# Designing an antibody Fv against ribosomal silencing factor RsfS

This site on RsfS mixes two kinds of chemistry. Aliphatic and aromatic side chains from its loops, strands and helices lie among aspartates and arginines, so a binder has to cover greasy surface while accommodating the charges beside it.

Target sequence: MSTHQSLAWALKAANAAEAKKGEDILILDMQDVTLVADYFVIVSGHNVIQVESIADAVEEALAEFGAELLHRSGRDRAHWVLLDYGSVVVHVFTDQERVYYNLERLWGDARWVPRKEAATIGGHVPPGSLAPS

Starting Fv: VH: EVQLQQPGPVLVKPGPSVKISCKASGFDIAFYPIHWVKQSHGKSLEWIGLVYPVQDKIYYNQQFKGKATLTVDTSSSTAYMDLNSLTSEDSAVYYCTREDELILQFDVWGTGTTVTVSS VL: QIVLTQSPALMAASPGEKVTITCSVSSSDKPIVIHWYQQKSETSPKPWIYGASNLASGVPVRFSGSGSGTSYSLTISSMEAEDAATYYCQQGNKDEPTFGGGTKLEIK

Backbone model:
Amino acid sequence: MSTHQSLAWALKAANAAEAKKGEDILILDMQDVTLVADYFVIVSGHNVIQVESIADAVEEALAEFGAELLHRSGRDRAHWVLLDYGSVVVHVFTDQERVYYNLERLWGDARWVPRKEAATIGGHVPPGSLAPS
Amino acid sequence: EVQLQQPGPVLVKPGPSVKISCKASGFDIAFYPIHWVKQSHGKSLEWIGLVYPVQDKIYYNQQFKGKATLTVDTSSSTAYMDLNSLTSEDSAVYYCTREDELILQFDVWGTGTTVTVSS
Amino acid sequence: QIVLTQSPALMAASPGEKVTITCSVSSSDKPIVIHWYQQKSETSPKPWIYGASNLASGVPVRFSGSGSGTSYSLTISSMEAEDAATYYCQQGNKDEPTFGGGTKLEIK
């Protein structure tokens, strides 16, 4: 999967999360940080109900965009939901579970990708071109 | 409780191969990257490679390509490492370990398997 | 390949002493994330510090981690006998994880 395709998925996830009032939305460039993902998308919700709603909206949006969900995991009674798309991993936390400055320090040198920049790079991948089924 | 269980010490002859198991309990091995690490006597840790079943990914340290083969049986939640063409330089403690999906630290370590290659 | 150099290789400390262990990273044009592990004799390594400065679950608050760029450290504010162990730093960039050579910390 191309870097542009992965970034398009990350952007789609971020936009879907924002539409469900997700907060502190970050796209992290993990390409030089780990072997197993190109991007993390980090989102906060106020409570478990909103976290589940954000996760459901992200899943629906990425499915329409042709991305295959490999695994969905709810942790800490859904205070943290993980959506694994392979090259993109989406993490949705309640405010209570999110240690915001710990996450920032955790990936210290990893670059945060502004969503406008992501739209420029990833916008060359048309919807549905990645899910020929 | 989350665990990775490995066999106890093994004594093997130079030349043939050995297969080391790594059984996960308390979690499903299919959904985590599983790494293998070599610790030679009194020395630092060397990364051998990883397998990540759900993403269908396998990566090897170039120095261990041809020496080690990594596989997973997801139905039994067990990872395996096969070491071939054994020499005394392969004598070490071998660990499997799980990478956490968020913090990326090796957060669960196997019990370790001491391999001794002697005649 | 990113080389991690730990210093000192071996040290001893009396109960109550402050201990500092360092991890130097060879130059790299890639982001560096440093983790630390504690290993006691005949046991597996344990996660100890992640992301340079965050304590793993169950780690006593007398431990701290710091650093950025190419220089990182693990500090014990007041040495206790149970802290005698070997400590390893580790980085995991895209190419491959690598480990420091270890610092063996003994109690006097």
């Amino acid at each position: 999967m191309s870097t542009h395709q992965s970034l398009a998925w990350a952007l789609k996830a971020a936009n879907a999360a924002e539409a469900k009032k997700g907060e502190d939305i970050l796209i992290l460039d993990m390409q030089d940080v780990t072997l197993v993902a190109d991007y993390f998308v980090i989102v906060s919700g106020h409570n478990v109900i909103q976290v589940e709603s954000i996760a459901d909206a992200v899943e629906e949006a990425l499915a329409e965009f042709g991305a295959e969900l490999l695994h969905r995991s709810g942790r800490d009674r859904a205070h943290w939901v993980l959506l694994d798309y392979g090259s993109v991993v989406v993490h949705v936390f309640t405010d209570q579970e999110r240690v915001y400055y710990n996450l920032e320090r955790l990936w210290g040198d990893a670059r945060w990708v502004p969503r406008k920049e992501a739209a420029t790079i990833g916008g060359h991948v048309p919807p549905g071109s990645l899910a020929p089924s | 409780e989350v665990q990775l269980q490995q066999p106890g010490p093994v004594l093997v002859k130079p030349g043939p191969s050995v297969k080391i198991s790594c059984k996960a309990s308390g979690f499903d091995i299919a959904f985590y990257p599983i790494h293998w690490v070599k610790q030679s006597h009194g020395k630092s840790l060397e990364w051998i490679g990883l397998v990540y079943p759900v993403q269908d990914k396998i990566y090897y340290n170039q120095q261990f390509k041809g020496k080690a083969t990594l596989t997973v049986d997801t139905s039994s939640s067990t990872a395996y490492m096969d070491l071939n063409s054994l020499t005394s330089e392969d004598s070490a403690v071998y660990y499997c370990t799980r990478e956490d999906e968020l913090i990326l630290q090796f957060d669960v370590w196997g019990t370790g398997t001491t391999v001794t290659v002697s005649s | 390949q990113i080389v991690l150099t730990q210093s000192p290789a071996l040290m001893a400390a009396s109960p109550g002493e402050k201990v500092t262990i360092t991890c130097s990273v060879s130059s790299s044009d890639k982001p560096i994330v440093i983790h630390w592990y504690q290993q006691k004799s005949e046991t597996s390594p344990k996660p100890w510090i992640y992301g340079a400065s965050n304590l793993a679950s169950g780690v006593p608050v007398r431990f701290s981690g710091s650093g950025s760029g190419t220089s990182y450290s693990l500090t014990i504010s007041s040495m206790e006998a149970e802290d005698a162990a070997t400590y390893y730093c580790q980085q995991g960039n895209k190419d491959e994880p690598t480990f420091g050579g270890g610092t063996k910390l003994e109690i006097k």

H: and L: mark the binder's heavy and light chains, and residues without a prefix belong to RsfS. Numbering is sequential along each chain and follows no antibody scheme. All structures and binding effects here are computed with a model, and none is measured.

## Step 1: H:L102F + L:Y50V

In silico, this pair should sharply lower affinity for RsfS. H:L102, in CDR-H3, sits against W80, H91, F93, L103 and W107, a largely aromatic cluster. Phenylalanine lies instead against V36, F40, L82 and V89, with a backbone hydrogen bond to T34. In the light framework, valine hardly reaches L106, which L:Y50 covers, and elsewhere H:Y32 loses its hydrogen bond to R75.

The ring may fit the cluster poorly, but the shortened light-chain residue could also be responsible. The starting design stays.

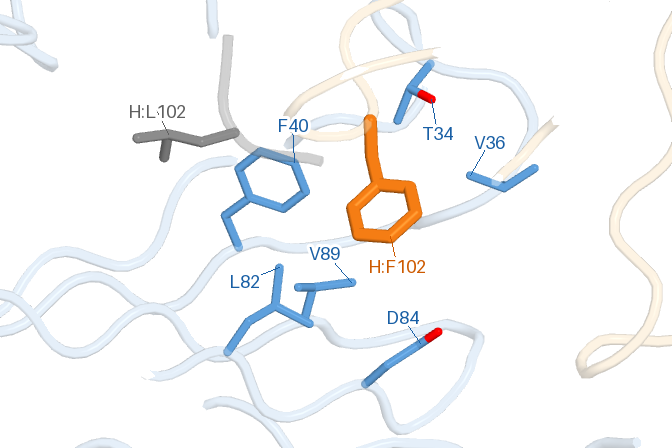
H:L102F near T34, V36, F40 and L82, with the old binder laid onto the new pose, the old side chain gray, the new one orange and target residues blue. The close-ups each come from a single predicted structure, whose polar contacts are dashed; only those that persist from model to model count as bonds in the text.

## Step 2: H:L102Y + L:D95S

These changes likely leave complex formation about where it is. Tyrosine keeps contact with W80, leans on R75 and L82, and hydrogen-bonds to S73 and the backbone of G74. H:L104 picks up F40 and W107, while the H:Y32 bond to R75 disappears. In CDR-L3, residue L:95 only grazes L35 in either form.

The new contacts plausibly offset the lost packing on H91, F93 and L103. Neither change is kept.

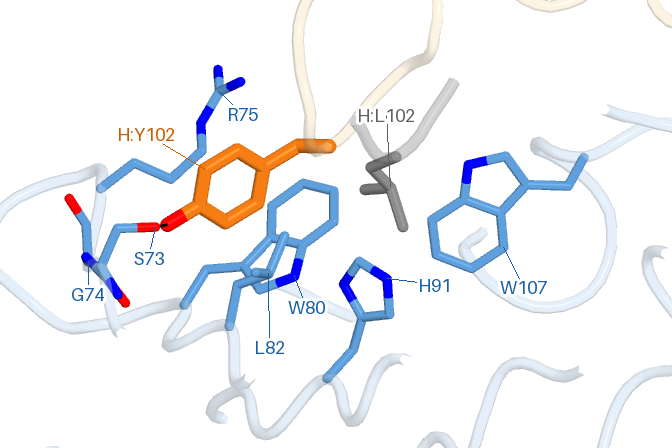
H:L102Y with S73, G74, R75, W80, L82 and W107.

## Step 3: H:V54I + H:D100N

Against the best design so far, this variant likely ties on binding. In CDR-H2, isoleucine rests on L70 just as valine does, so its extra carbon finds no new partner. H:D100 in CDR-H3 only brushes R75, and asparagine has no stable target contact. H:K57 loses its hydrogen bond to the V36 backbone with no evident net cost. The pair is dropped.

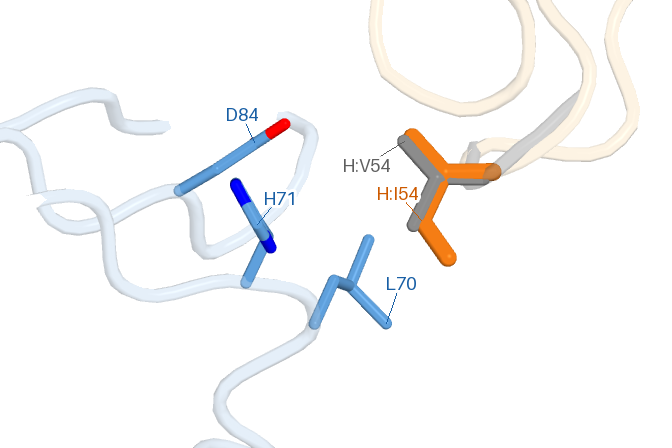
H:V54I beside L70, H71 and D84.

## Step 4: H:L50V + L:S53F

Placed in the best design so far, this pair shifts predicted binding strongly for the worse. H:L50 in CDR-H2 covers L35 and V36 on a target loop, and the shorter valine holds neither. H:W47 also loses L35, and H:Y52 its bond to D84. In CDR-L2, phenylalanine gains packing on R105, which serine scarcely reaches.

A loosened grip on the hydrophobic loop is a reasonable explanation, although the two changes are not separated. Both are discarded.

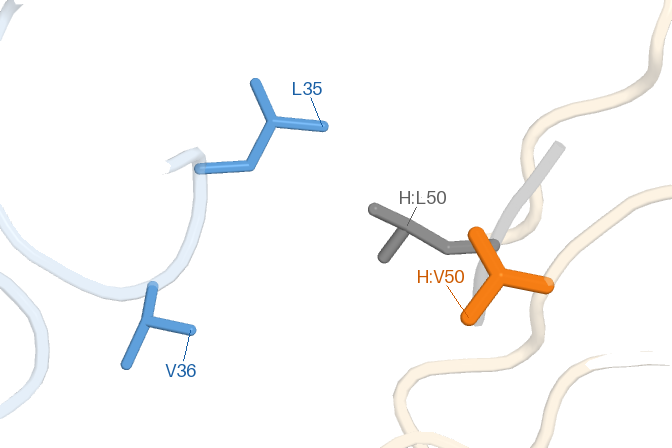
H:L50V next to L35 and V36.

## Step 5: H:L102I + L:D95N

With these changes, predicted affinity roughly matches the best design so far. Isoleucine retains W80 and F93 and adds Y101, but gives up H91, L103 and W107. Nearby, H:E101 gains W80 and H:L104 gains F40. Residue L:95 remains peripheral, though its neighbor L:K94 forms a salt bridge with D38.

This looks like an even exchange of contacts, and the starting design stays.

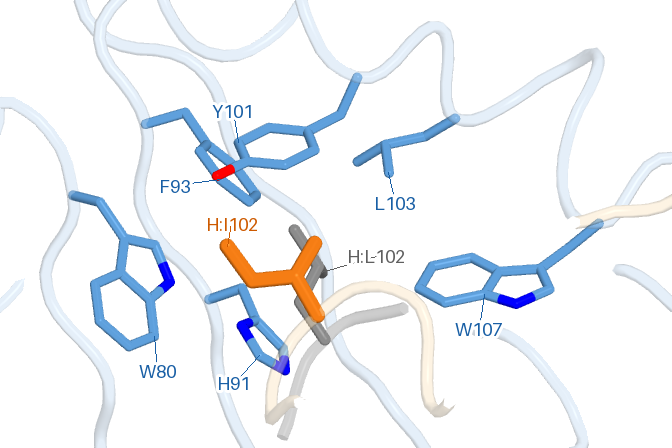
H:L102I among W80, H91, F93, Y101, L103 and W107.

## Step 6: H:Y52D + H:I103V

For this pair, the computed binding verdict is unfavorable. H:Y52 in CDR-H2 touches V36 and hydrogen-bonds to D84. Aspartate keeps only the V36 contact, and H:Q55 loses its own bond to D84 as well. In CDR-H3, valine preserves the contact that H:I103 makes with L106.

Putting a carboxylate near D84 probably costs both hydrogen bonding and charge compatibility, though the smaller valine may contribute. Neither change goes forward.

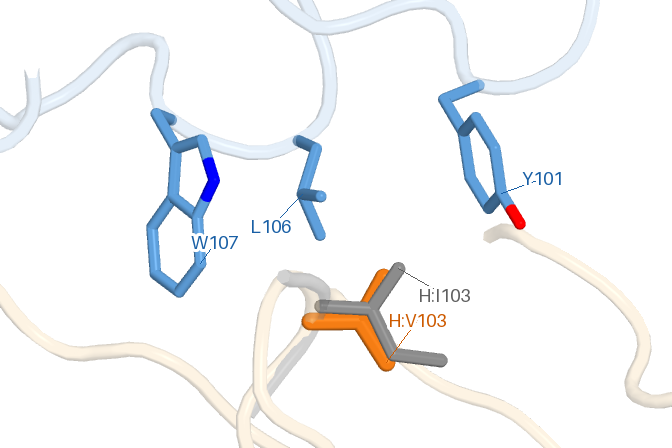
H:I103V with Y101, L106 and W107.

## Step 7: H:D100H + H:L102I

In silico, these two CDR-H3 changes should raise affinity. Where aspartate barely engages the target, histidine lies against W80 and Y101. Isoleucine keeps W80, H91 and F93, trading L103 and W107 for F40 and Y101. H:L104 now covers F40 and W107, and H:E101 reaches W80.

H:L102I is part of a tie in step 5, as is removal of the H:D100 charge in step 3. That hints at the histidine ring meeting aromatic neighbors, but the two changes may depend on each other. Both are carried forward.

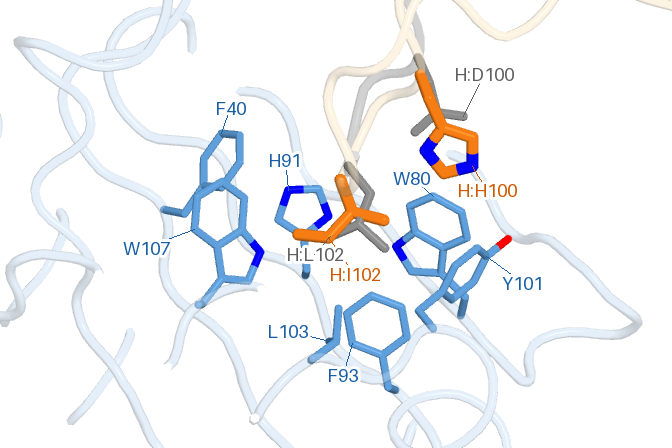
H:D100H + H:L102I with F40, W80, H91, F93, Y101 and W107.

## Step 8: L:K30E + L:K94V

This pair likely disfavors complex formation by a wide margin. Beforehand, L:K30 in CDR-L1 rests against D32, while L:K94 contacts Q31 and D32 and hydrogen-bonds to the Q31 backbone. The variant cannot be placed reliably on RsfS, so it has no new contacts to interpret.

Removing two positive charges and adding a negative one beside an acidic loop is a plausible cause. Both lysines stay.

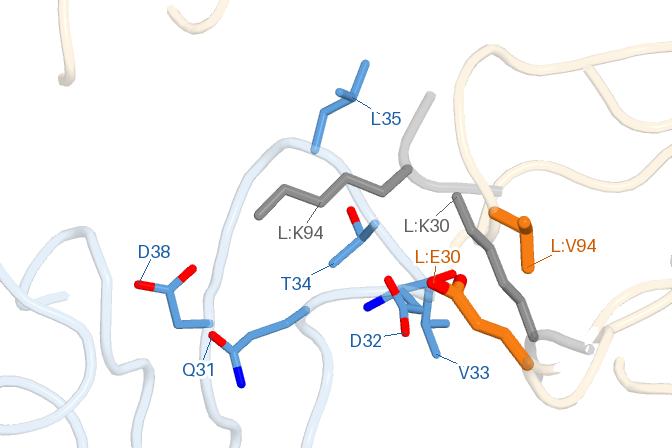
L:K30E + L:K94V near Q31, D32 and D38, with the variant laid onto the earlier design's pose.

## Step 9: H:Y52F + H:Q55H

Against the best design so far, this CDR-H2 pair likely wins on binding. Phenylalanine keeps V36 but lacks the hydroxyl that bonds to D84. Histidine preserves glutamine's hydrogen bonds to D84 and the V36 backbone, along with its packing on D84 and G86. The bond to the G86 backbone goes, as does the one from H:K57 to V36.

These contacts do not explain the gain, though a less flexible histidine might hold its partners at lower entropic cost. Both changes are kept.

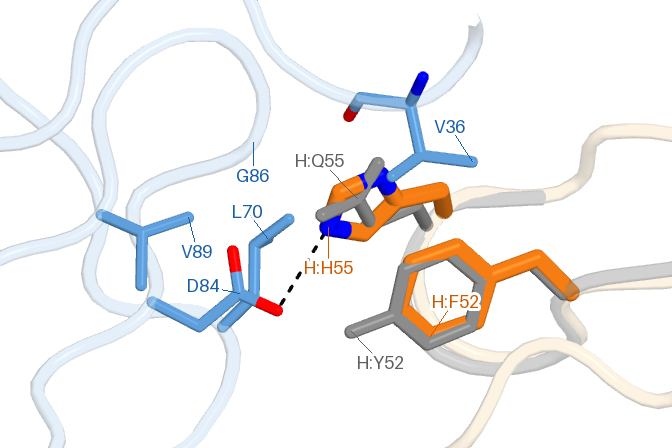
H:Y52F + H:Q55H with V36, L70, D84, G86 and V89.

## Step 10: H:L50V + L:G51E

Added to the best design so far, these changes cause a large unfavorable shift in modelled binding. Valine again largely lets go of L35. In CDR-L2, glutamate presses against L106, which glycine hardly touches. H:I103 loses L106, H:I102 its backbone bond to W107, and L:K94 its contact with D32. A new bond from H:E99 to T34 evidently does not compensate.

A second large loss with H:L50V strengthens the suspicion against it, but a charge against leucine could also hurt. The pair is rejected.

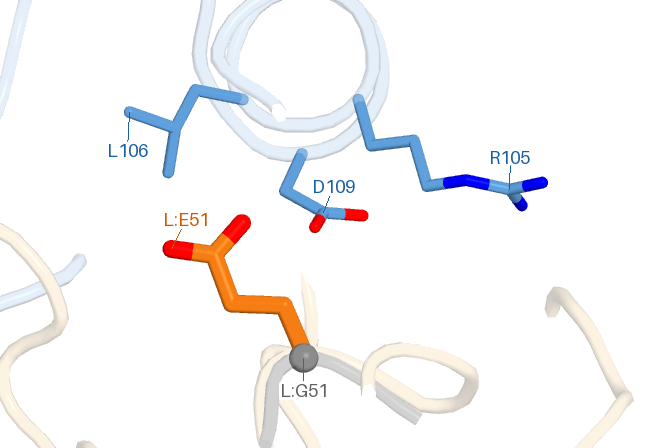
L:G51E beside R105, L106 and D109.

## Step 11: H:F31Y + L:K94R

This variant's expected affinity is about level with the best design so far. In CDR-H1, either ring rests on H71, and the added hydroxyl finds no target partner. Arginine keeps the positive charge and the D32 contact but loses Q31, while H:Y59 gains a bond to the L35 backbone. Both conservative changes seem tolerated, and neither is adopted.

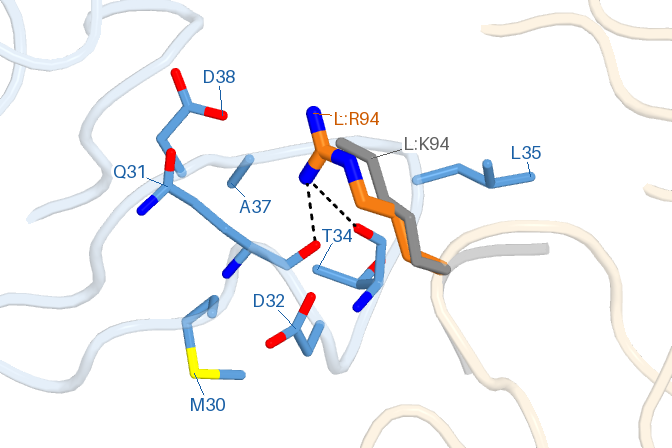
L:K94R with Q31, D32, T34, L35 and D38.

## Step 12: H:F52W + L:K94H

Here the predicted binding verdict is strongly unfavorable. Tryptophan still touches V36, but H:H55 loses its bond to that residue's backbone and picks up L70. Histidine at L:94 gives up Q31 and only skims D32.

The larger indole may displace CDR-H2, and a short, mostly neutral histidine may be a poor substitute for lysine. Either could account for the loss, and both are dropped.

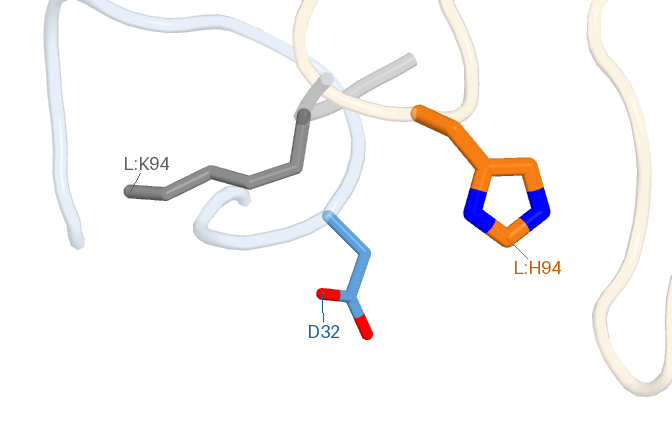
L:K94H and D32, with the old binder laid onto the new pose.

## Step 13: L:N93S + L:K94R

In silico, this pair should not appreciably alter affinity. Residue L:93 makes only glancing contact with the loop around V33, before and after. Arginine keeps Q31 and D32, hydrogen-bonds to the Q31 and T34 backbones, and forms a salt bridge with D38.

The richer network brings no predicted gain, perhaps because these polar groups must shed water to pair. The best design so far is unchanged.

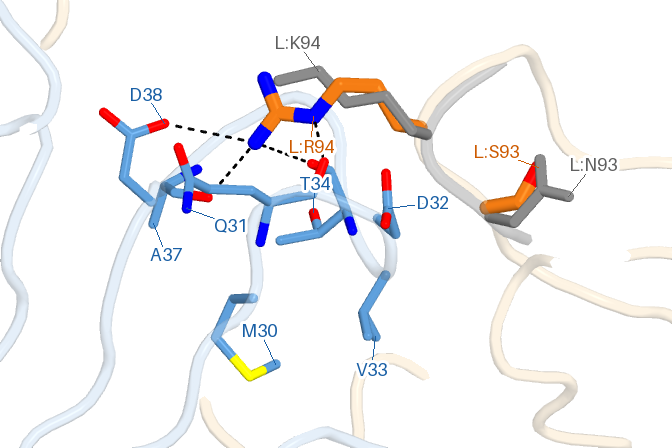
L:N93S + L:K94R with Q31, D32, V33, T34 and D38.

## Step 14: L:V33L + L:K94R

These changes likely leave complex formation essentially unaffected. L:V33 in CDR-L1 only brushes the target's V33, whereas leucine reaches W107. Meanwhile, H:I102 loses its backbone bond to that tryptophan, so the effects may cancel. Arginine again pairs with D38, this time bonding to the Q31 and A37 backbones. Neither change is retained.

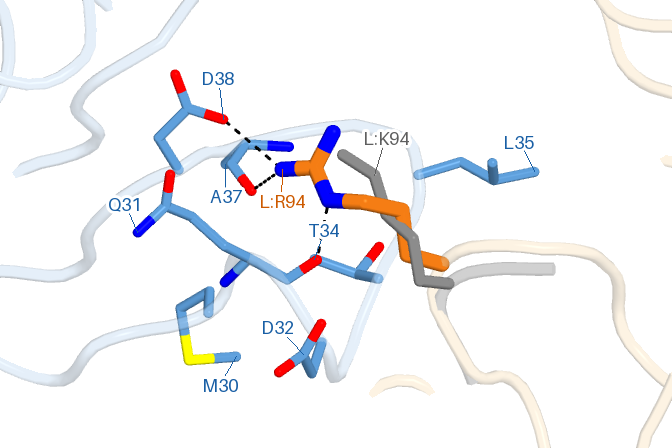
L:K94R alongside Q31, D32, A37 and D38.

## Step 15: H:F52Y + L:N54S

Against the best design so far, this variant likely ties on binding. Tyrosine keeps V36 and restores the hydrogen bond to D84. In CDR-L2, serine preserves asparagine's bond to N102 but loses the packing against it.

The tie suggests that the hydroxyl matters little and that H:Q55H may underlie the gain in step 9, although L:N54S could mask an effect. The pair is not kept.

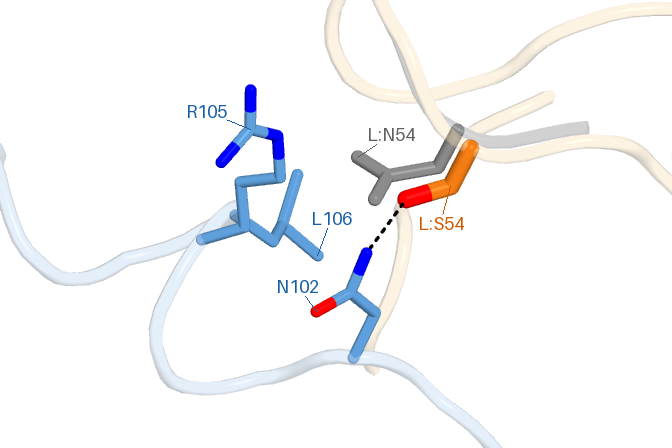
L:N54S with N102, R105 and L106.

## The resulting design: H:Y52F + H:Q55H + H:D100H + H:L102I

The best design overall combines steps 7 and 9. It is predicted to bind better than the start, and its interface is modelled with confidence.

Final Fv: VH: EVQLQQPGPVLVKPGPSVKISCKASGFDIAFYPIHWVKQSHGKSLEWIGLVFPVHDKIYYNQQFKGKATLTVDTSSSTAYMDLNSLTSEDSAVYYCTREHEIILQFDVWGTGTTVTVSS VL: QIVLTQSPALMAASPGEKVTITCSVSSSDKPIVIHWYQQKSETSPKPWIYGASNLASGVPVRFSGSGSGTSYSLTISSMEAEDAATYYCQQGNKDEPTFGGGTKLEIK

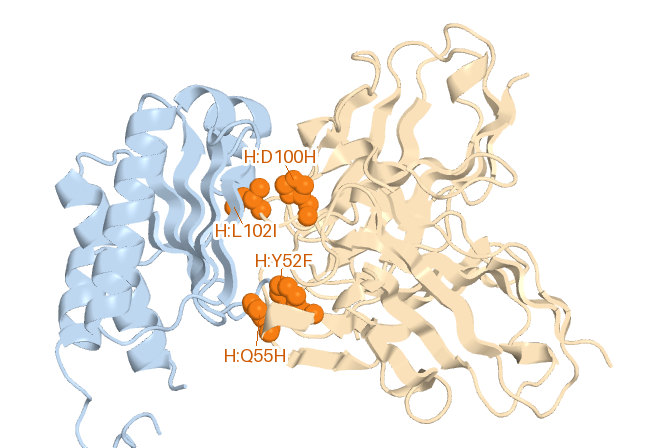
The whole final complex, with RsfS pale blue, the Fv pale orange and the side chains that differ from the start as orange spheres.

## What the predictions favor against RsfS

On the aromatic cluster, the predictions favor histidine at H:100 against W80 and Y101, together with aliphatic residues at H:102 to H:104 covering F40, H91, F93, L106 and W107. H:E101 and H:Y32 supply polar partners for R75, and L:Y50 covers L106.

Around L35 and V36, they favor leucine at H:50, supported by H:W47 and H:Y59, and phenylalanine or tyrosine at H:52. Histidine at H:55 provides a hydrogen-bonding partner for D84. Near D32, they favor long, positive side chains: lysine at L:30, and lysine or arginine at L:94.

The changes to avoid all come from pairs, so individual blame is uncertain. They include shortening H:50 or L:50 to valine, phenylalanine at H:102, tryptophan at H:52, valine or histidine at L:94, and acidic residues at H:52, L:30 or L:51. Extra hydrogen bonds and salt bridges alone are no guarantee of better predicted binding.